# Designing a nanobody against a DUF721 protein

The target is a DUF721 domain-containing protein from the Parcubacteria group.

Target sequence: MTKSLAEIMKLSRVGIDEFDVRYWVQRYVEGLLGGGVRCREVKGGRMVLVAESACLRQELYLLKEDLRVAVQQNTGYEAREIEVGYL

Starting nanobody, numbered sequentially along the chain: QVQLVESGGGLVQAGDSLRLSCAASGRTSSLYTMAWFRQAPGKEREFVAAIFLKEGFAYYADSVRGRFTISKDNAKNTVNLRMNSLKSEDTAIYYCAASRRPLPYRLLKVENFDYWGQGTQVTVSS

Here is the predicted structure of the unmutated complex.
């Protein structure tokens, strides 16, 4: 039995790969703030972002809600908890 | 030194779809964020959708999420807004805007966009 295109696309949307979300978030925060920021971890609805300076950490902290919106709208992933730490 | 020209507006009935296009010309390599705003009669210009031209990341106002899709066509230097399931409250002049900066959601406001188009009218009758 041959799977239809619709069935294949449905299967590809079932699991949101948290490693892919981590890379997406990494690209996003680097686009906004430049170098010196990273997405360390995405797991179980928790995202950990880190930055090399206090100024960049404050910028990340102020972006938490923006990040939650962007991730949801672009990947479908629900970021229930966002932590900001040191690189 | 960047010019934005909107097209695709018109008169439609509720439930219909429309596709707006914004053609950018001039020094377009300086642009990072492009967006659609709209202004209904008697109201302030409000954000509709935005896209980062390099990465393709998108944002939507809550009122249009799930119904509108912003996309880019790199071959034609255009940004499109596909509007599905149109409602009478979508009636407005739609403006294309562009910024040289990446703009997070909280900064998707009129004062943060450097270039503006002339607008295209969308009228949704019930």
């Amino acid at each position: 039995m041959t799977k239809s295109l619709a069935e294949i696309m449905k299967l590809s949307r079932v699991g949101i790969d948290e490693f892919d979300v981590r890379y997406w978030v990494q690209r996003y925060v680097e686009g906004l703030l430049g170098g010196g920021v990273r997405c360390r971890e995405v797991k179980g609805g928790r995202m950990v972002l880190v930055a090399e300076s206090a100024c960049l950490r404050q910028e990340l902290y102020l972006l938490k809600e923006d990040l939650r919106v962007a991730v949801q709208q672009n990947t479908g992933y629900e970021a229930r908890e966002i932590e900001v730490g040191y690189l | 030194q960047v010019q934005l020209v909107e097209s695709g507006g018109g008169l439609v009935q509720a439930g219909d779809s429309l596709r707006l296009s914004c053609a950018a010309s001039g020094r377009t390599s300086s642009l990072y964020t492009m967006a659609w705003f709209r202004q209904a009669p008697g109201k302030e210009r409000e954000f509709v959708a935005a896209i980062f031209l390099k990465e393709g990341f998108a944002y939507y106002a809550d009122s249009v999420r799930g119904r509108f899709t912003i996309s880019k066509d790199n071959a034609k230097n255009t940004v499109n807004l596909r509007m599905n399931s149109l409602k009478s409250e979508d009636t407005a002049i739609y403006y294309c805007a562009a910024s040289r900066r990446p703009l997070p959601y909280r900064l998707l406001k009129v004062e943060n966009f450097d270039y503006w188009g002339q607008g295209t009218q969308v009228t949704v009758s019930s």

Every structure and effect described here comes from computational prediction, not measurement.

## CDR2 and CDR3 along the target's helices

Does Ala58Ile/Arg106Ser/Leu107Ala damage predicted binding? It doesn't; binding improves greatly in the model, and this variant becomes the incumbent, the design that further edits build on. In CDR3, Arg106 lies against target Asp66 and hydrogen-bonds to the backbone of target Leu62. Serine gives up those contacts but keeps a backbone hydrogen bond to Asp66 and adds one from its hydroxyl, a natural partner for a carboxylate. In CDR2, position 58 keeps its backbone bond to target Asn74, while CDR3 position 107 has no lasting contact either way. No single edit can take the credit.

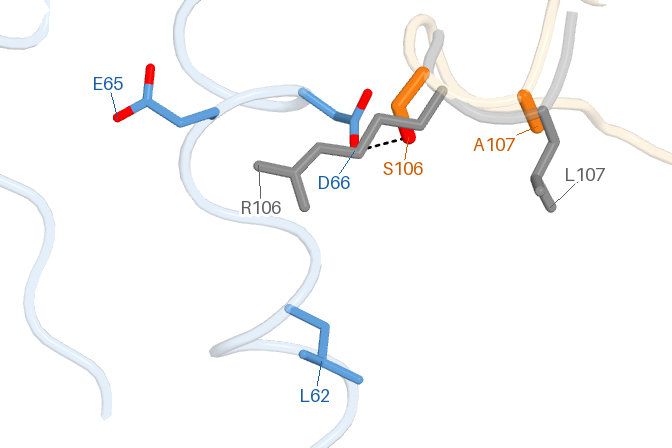
Arg106Ser/Leu107Ala with target Leu62, Glu65 and Asp66, showing old side chains in gray, new ones in orange and target residues in blue. Dashes in these pictures mark polar contacts in a single prediction; the text goes by what most predictions agree on, which may be fewer bonds.

Should we expect Tyr59Ser to boost binding? Yes, a boost is predicted, and the edit is kept. Tyr59 in CDR2 hydrogen-bonds to target Tyr28 and rests against it and Ala70, whereas serine only grazes target Gln73. However, binder Phe52 now meets Tyr28, so removing one ring may let another settle more favorably.

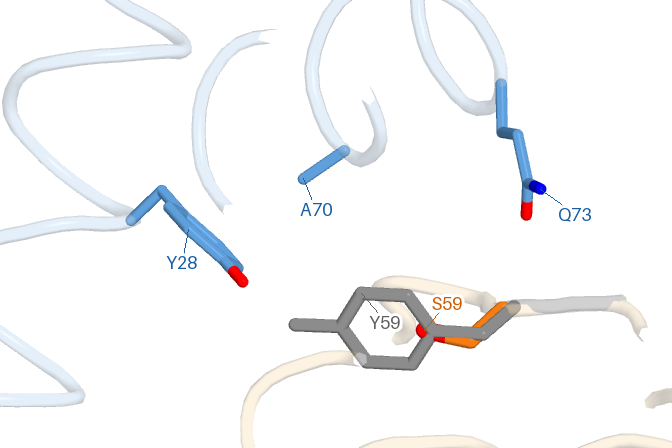
Tyr59Ser with target Tyr28, Ala70 and Gln73.

## CDR1 and the surface from target Trp24 to Leu32

What does Ser29Phe do to predicted affinity? It lowers it sharply, so the incumbent stays. Ser29 in CDR1 has no stable contact with the target, yet with phenylalanine the nanobody cannot be placed reliably. The contacts do not explain why.

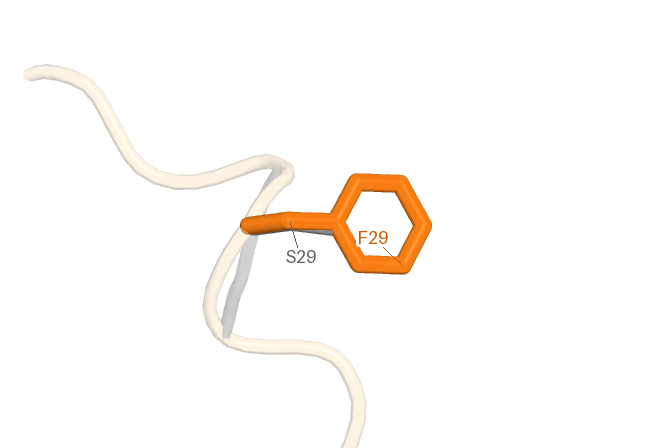
Ser29Phe laid onto the earlier design's pose, with no target residue close enough to draw.

Does Phe57Tyr harm modelled binding? It does; binding suffers badly. Phe57 in CDR2 nestles against target Trp24, Arg27 and Tyr28, and the variant has no dependable binding position. Tyrosine adds only a hydroxyl, suggesting that extra length or polarity fits poorly here in this incumbent.

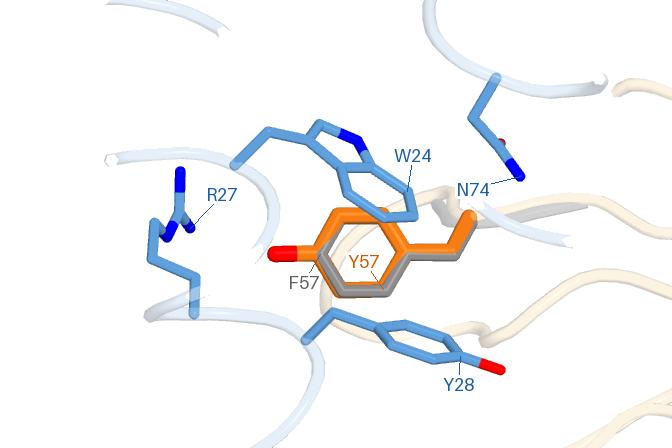
Phe57Tyr with target Trp24, Arg27, Tyr28 and Asn74.

Is Tyr32Asn expected to strengthen binding? No, expect a steep decline. The binder's Tyr32, in CDR1, only brushes target Gly31, but the smaller, polar asparagine leaves the complex uncertain. So light a contact hardly explains the loss, which may instead involve loop shape.

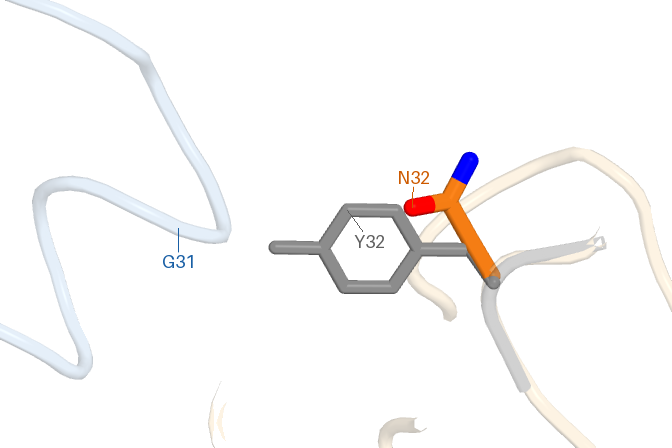
Tyr32Asn laid onto the earlier design's pose, with target Gly31.

How does Ser29Phe/Pro102Gln affect computed affinity? It lowers it greatly. Pro102 in CDR3 sits against target Gly31 and Leu32, and the variant, with flexible glutamine replacing that rigid ring, finds no convincing placement. Ser29Phe already does similar damage alone, so glutamine's share is unknown.

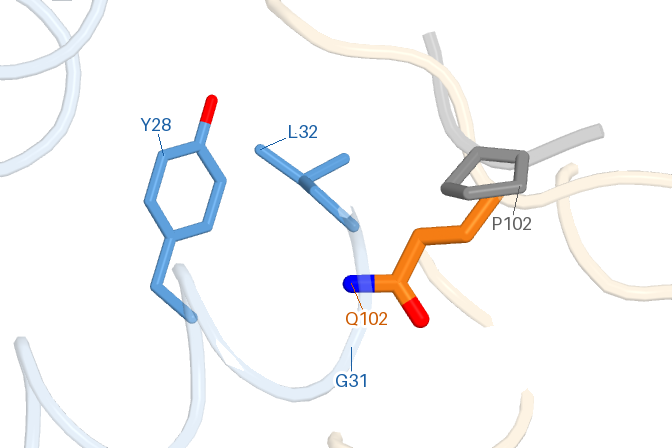
Pro102Gln with target Tyr28, Gly31 and Leu32.

Does Tyr32Trp weaken predicted binding? It does, by a wide margin. The larger ring loses the faint touch on target Gly31. Elsewhere, binder Glu55 gains a salt bridge to target Arg27, while binder Tyr105 loses its backbone hydrogen bond to target Asp66. An edit at the edge thus appears able to shift contacts across the interface.

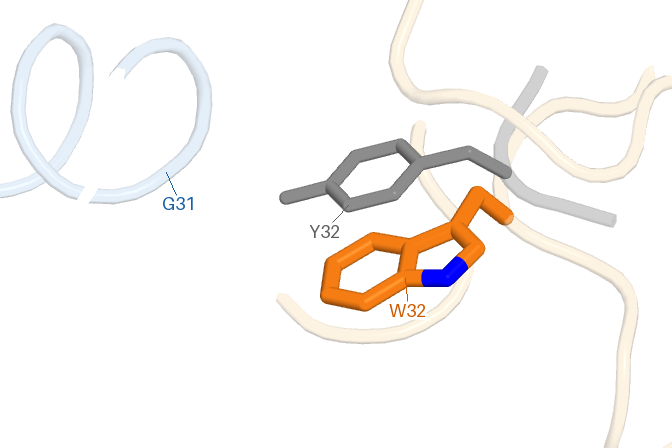
Tyr32Trp with target Gly31.

Should we expect a boost from Ser99Ala/Pro102Gln? No, a large decline is predicted. Ser99 in CDR3 makes no persistent target contact, while Pro102 offers a nonpolar surface to target Gly31 and Leu32. With both replaced, the docking is unreliable, and either altered loop shape or lost packing could be responsible.

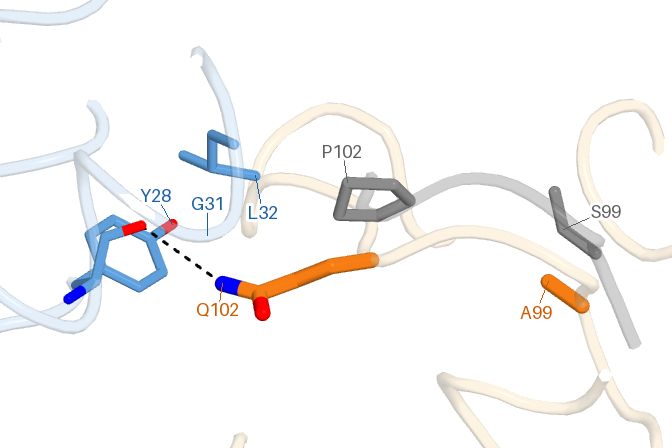
Ser99Ala/Pro102Gln with target Tyr28, Gly31 and Leu32.

What does Arg100Pro/Pro102Gln do to modelled affinity? It cuts it severely. CDR3 position 100 has no regular contact before or after, and Gln102 retains target Gly31 but not Leu32. Binder Phe52 also loses Leu32, and binder Tyr105 loses its backbone bond to target Asp66. Moving the proline may bend the loop unfavorably.

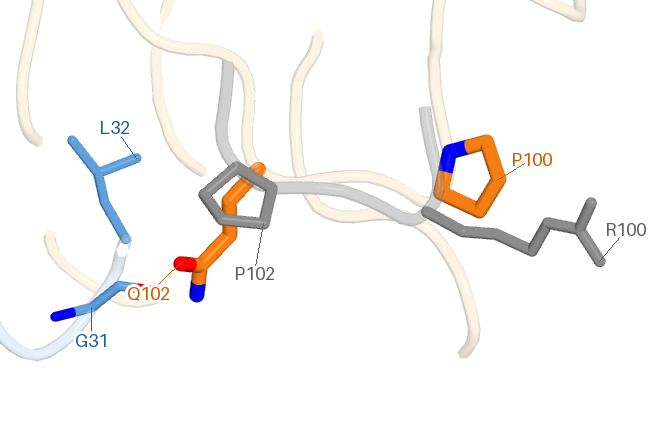
Arg100Pro/Pro102Gln with target Gly31 and Leu32.

## The nonpolar contacts of CDR2 and CDR3

Does Phe57Trp/Ile58Ala/Pro104Tyr damage computed binding? It does, heavily. Larger rings replace both Phe57, beside target Trp24, Arg27 and Tyr28, and CDR3's Pro104, beside target Leu32, Leu63 and Asp66. Alanine also trims the Ile58 side chain that lies against target Gln73 and Asn74. No clear binding arrangement emerges; crowding is plausible, but the edits cannot be separated.

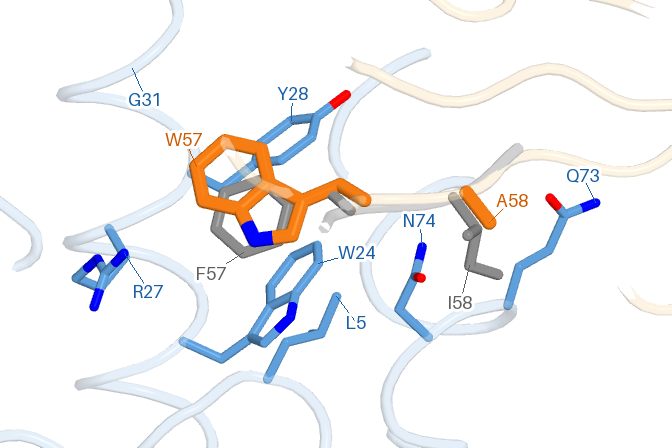
Phe57Trp/Ile58Ala with target residues including Trp24, Arg27, Tyr28, Gln73 and Asn74.

Can we expect Phe57Leu to improve binding? No, expect a large drop. Leucine remains hydrophobic but lacks the flat ring that meets target Trp24, Arg27 and Tyr28, and the nanobody's position becomes uncertain. Together with the tyrosine result, this suggests that the patch prefers phenylalanine's particular shape.

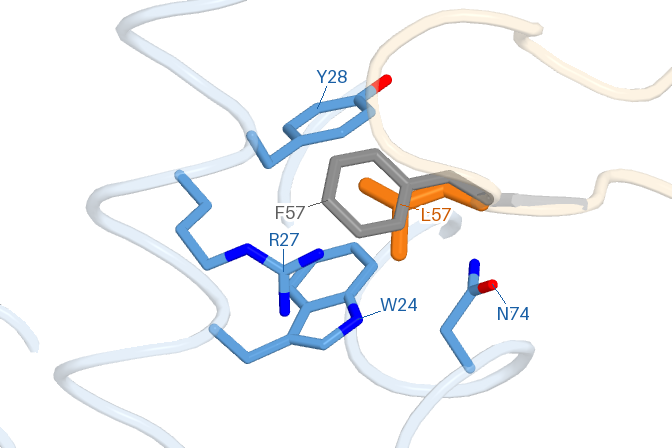
Phe57Leu laid onto the earlier design's pose, with target Trp24, Arg27, Tyr28 and Asn74.

What happens to predicted affinity with Pro104Asn? It falls sharply. Proline presents a compact nonpolar ring to target Leu32, Leu63 and Asp66, and asparagine yields no trustworthy complex. A polar amide probably suits the leucines poorly, and it may also loosen CDR3.

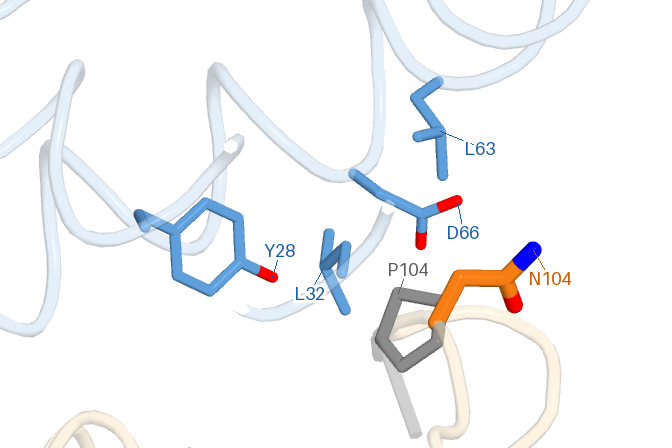
Pro104Asn laid onto the earlier design's pose, with target Tyr28, Leu32, Leu63 and Asp66.

Does Phe52Leu/Glu55Arg/Pro104Ile hurt modelled binding? It does, severely. In CDR2, Phe52 contacts target Tyr28 and Leu32, while Glu55 skims target Arg27 and Gly31. Arginine at 55 could repel Arg27, and isoleucine at 104 removes proline's backbone constraint beside the target's leucines. The variant cannot be docked with confidence, so these remain possibilities.

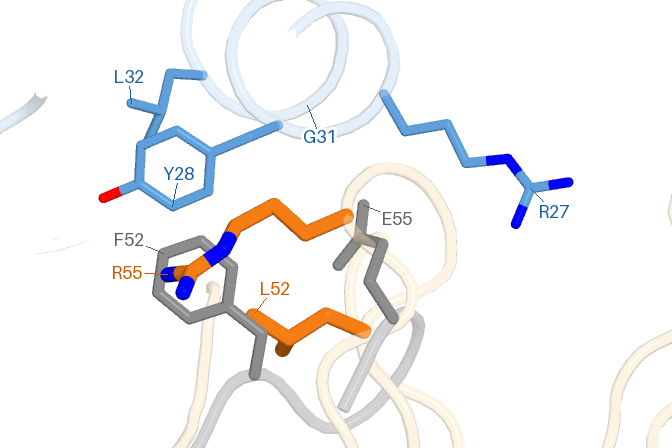
Phe52Leu/Glu55Arg with target Arg27, Tyr28, Gly31 and Leu32.

## Around target Asp66

Should we expect Gly56Gln/Ser106Thr to boost binding? No, the prediction is far worse. Gly56 in CDR2 lightly touches target Asn74, and Ser106 hydrogen-bonds to target Asp66. Threonine keeps a hydroxyl but adds a methyl, while glutamine may strain a turn that suits glycine. The resulting placement is too doubtful to show which matters.

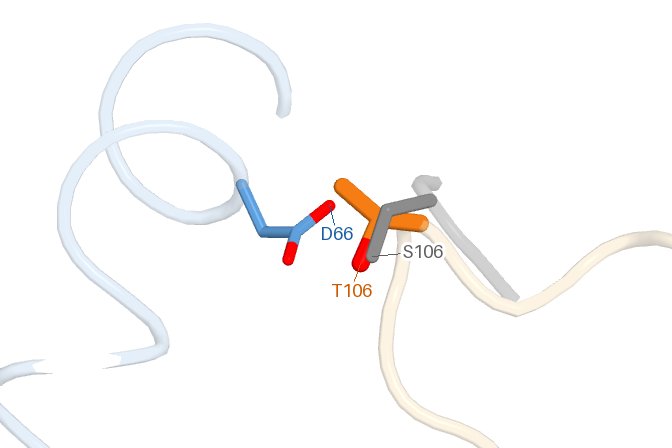
Ser106Thr laid onto the earlier design's pose, with target Asp66.

What does Ser106Arg do to computed affinity? It leaves it about unchanged, and the incumbent keeps serine. Arginine trades the hydroxyl's hydrogen bond for packing against target Asp66, while the backbone bond persists. This reversion suggests that the backbone matters more than the choice between these side chains.

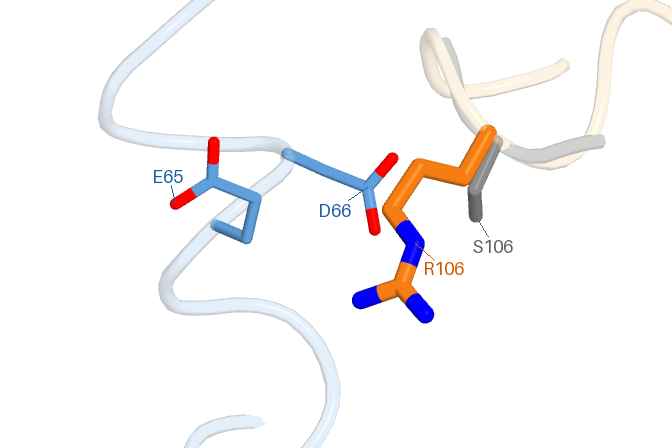
Ser106Arg with target Glu65 and Asp66.

## The loops around target Tyr28 and Gly31

Does Ser29Phe/Tyr32Lys damage predicted binding? It doesn't; binding improves in the model, and both edits join the incumbent. Neither new CDR1 residue holds a lasting target contact, and the light touch on target Gly31 disappears, so contacts do not explain the gain. Since Phe29 alone fares badly, Lys32 evidently changes how it is tolerated, though lysine's effect without Phe29 is unknown.

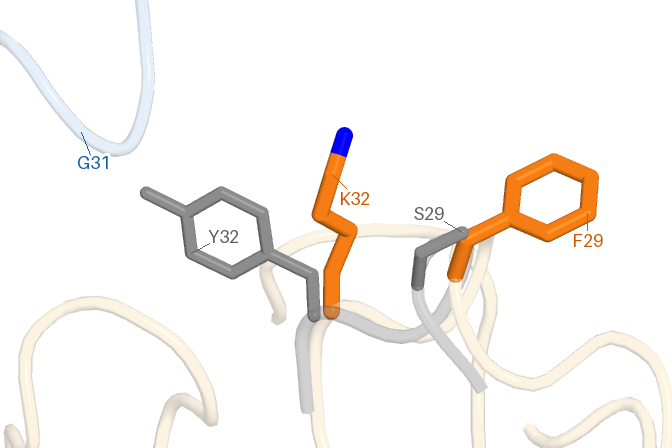
Ser29Phe/Tyr32Lys with target Gly31.

Is Phe52Leu/Ile58Asp/Ser106Trp expected to help binding? No, expect a major decline. The edits remove the ring beside target Tyr28 and Leu32, put a charge where the backbone bonds to target Asn74, and replace the hydroxyl facing target Asp66 with a bulky indole. No reliable complex results, and any of these changes could contribute.

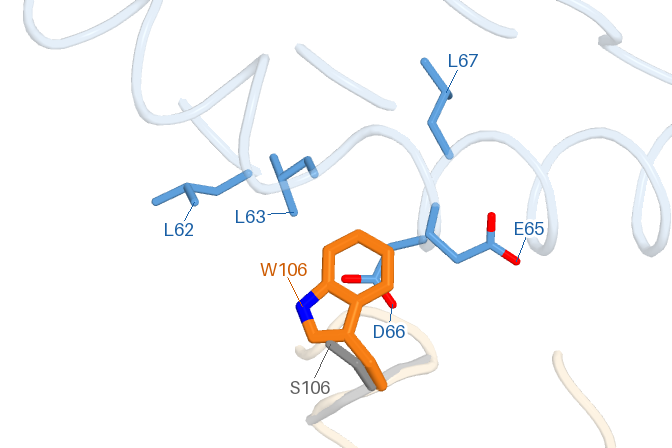
Ser106Trp laid onto the earlier design's pose, with target Leu62, Leu63, Glu65, Asp66 and Leu67.

What does Phe52Glu/Pro102Gln do to modelled affinity? It raises it, making this variant the incumbent. Glu52 gives up the contacts with target Tyr28 and Leu32. Gln102 keeps proline's contact with Leu32, reaches target Gly31 and hydrogen-bonds to the backbone of Tyr28, while binder Glu55 gains a salt bridge to target Arg27. Removing Phe52 may make room for glutamine's amide, since the earlier Gln102 variants all retain that ring. They also lack Lys32, however, so the cause is not isolated.

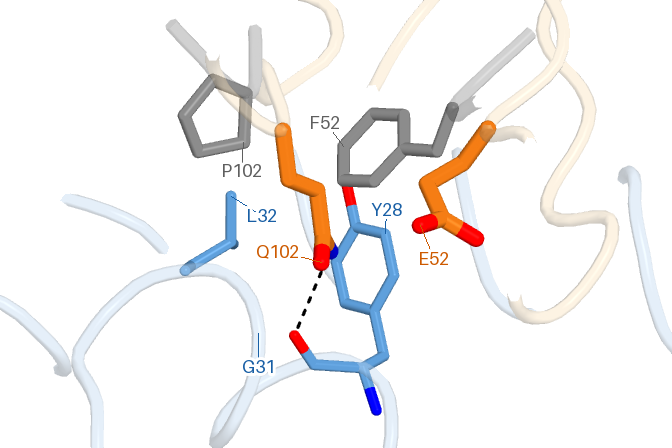
Phe52Glu/Pro102Gln with target Tyr28, Gly31 and Leu32.

Does Phe57Tyr/Gln102Met/Ser106Thr impair predicted binding? It does; binding suffers, and the incumbent stands. Tyr57 keeps target Trp24 and Tyr28 but loses Arg27. Met102 lies against target Tyr28, Gly31 and Leu32 without glutamine's hydrogen bond, and Thr106 keeps the bonds to target Asp66 while adding packing. The added packing apparently fails to offset the losses.

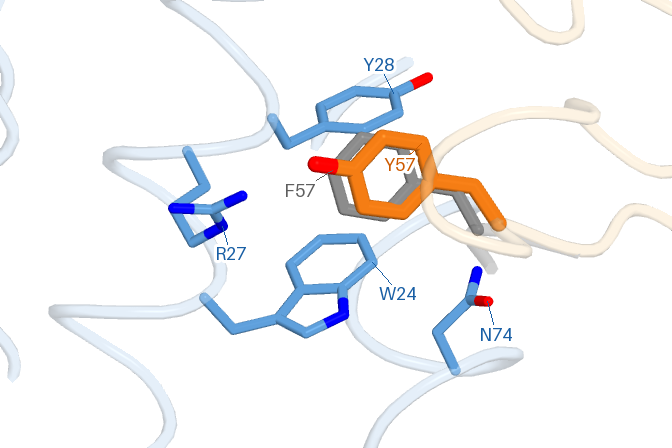
Phe57Tyr with target Trp24, Arg27, Tyr28 and Asn74.

## The whole interface

The best design carries Ser29Phe/Tyr32Lys/Phe52Glu/Ala58Ile/Tyr59Ser/Pro102Gln/Arg106Ser/Leu107Ala. It is predicted to bind far better than the starting nanobody, with a confidently modelled interface.

Final sequence: QVQLVESGGGLVQAGDSLRLSCAASGRTFSLKTMAWFRQAPGKEREFVAAIELKEGFISYADSVRGRFTISKDNAKNTVNLRMNSLKSEDTAIYYCAASRRQLPYSALKVENFDYWGQGTQVTVSS

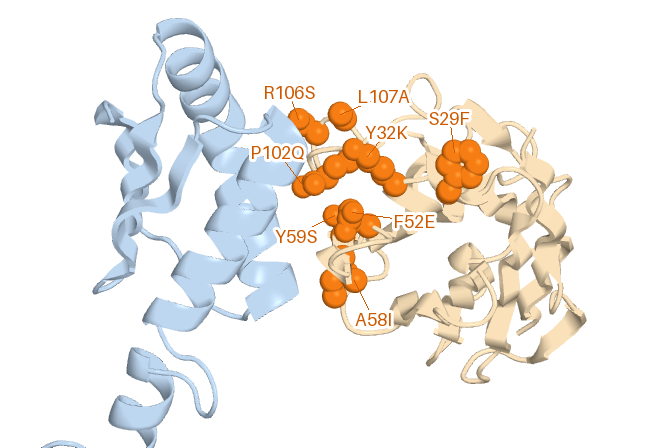
The final complex, with the target in pale blue, the binder in pale orange and side chains that differ from the start as orange spheres.

The predictions favor a binder with closely fitted nonpolar anchors: phenylalanine at 57 against target Trp24, Arg27 and Tyr28, and proline at 104 against target Leu32 and Leu63. Around these, they favor an acidic residue at 55 paired with target Arg27, and glutamine at 102 bonded to the backbone of target Tyr28. That glutamine succeeds only in a binder that also has Glu52, Phe29 and Lys32.

Backbone hydrogen bonds carry much of the rest, linking binder Ile58 to target Asn74, framework Tyr60 to target Gln73, and binder Tyr105 and Ser106 to target Asp66. Framework Arg65 also hydrogen-bonds to target Gln72. Small serine is preferred to tyrosine at 59, while serine and arginine serve about equally at 106.

The predictions argue against tyrosine or leucine at binder position 57, asparagine at 104, asparagine or tryptophan at 32, and Phe29 without Lys32. They also favor judging loop edits in combination, because a residue that fares badly in one setting can belong to a better design in another.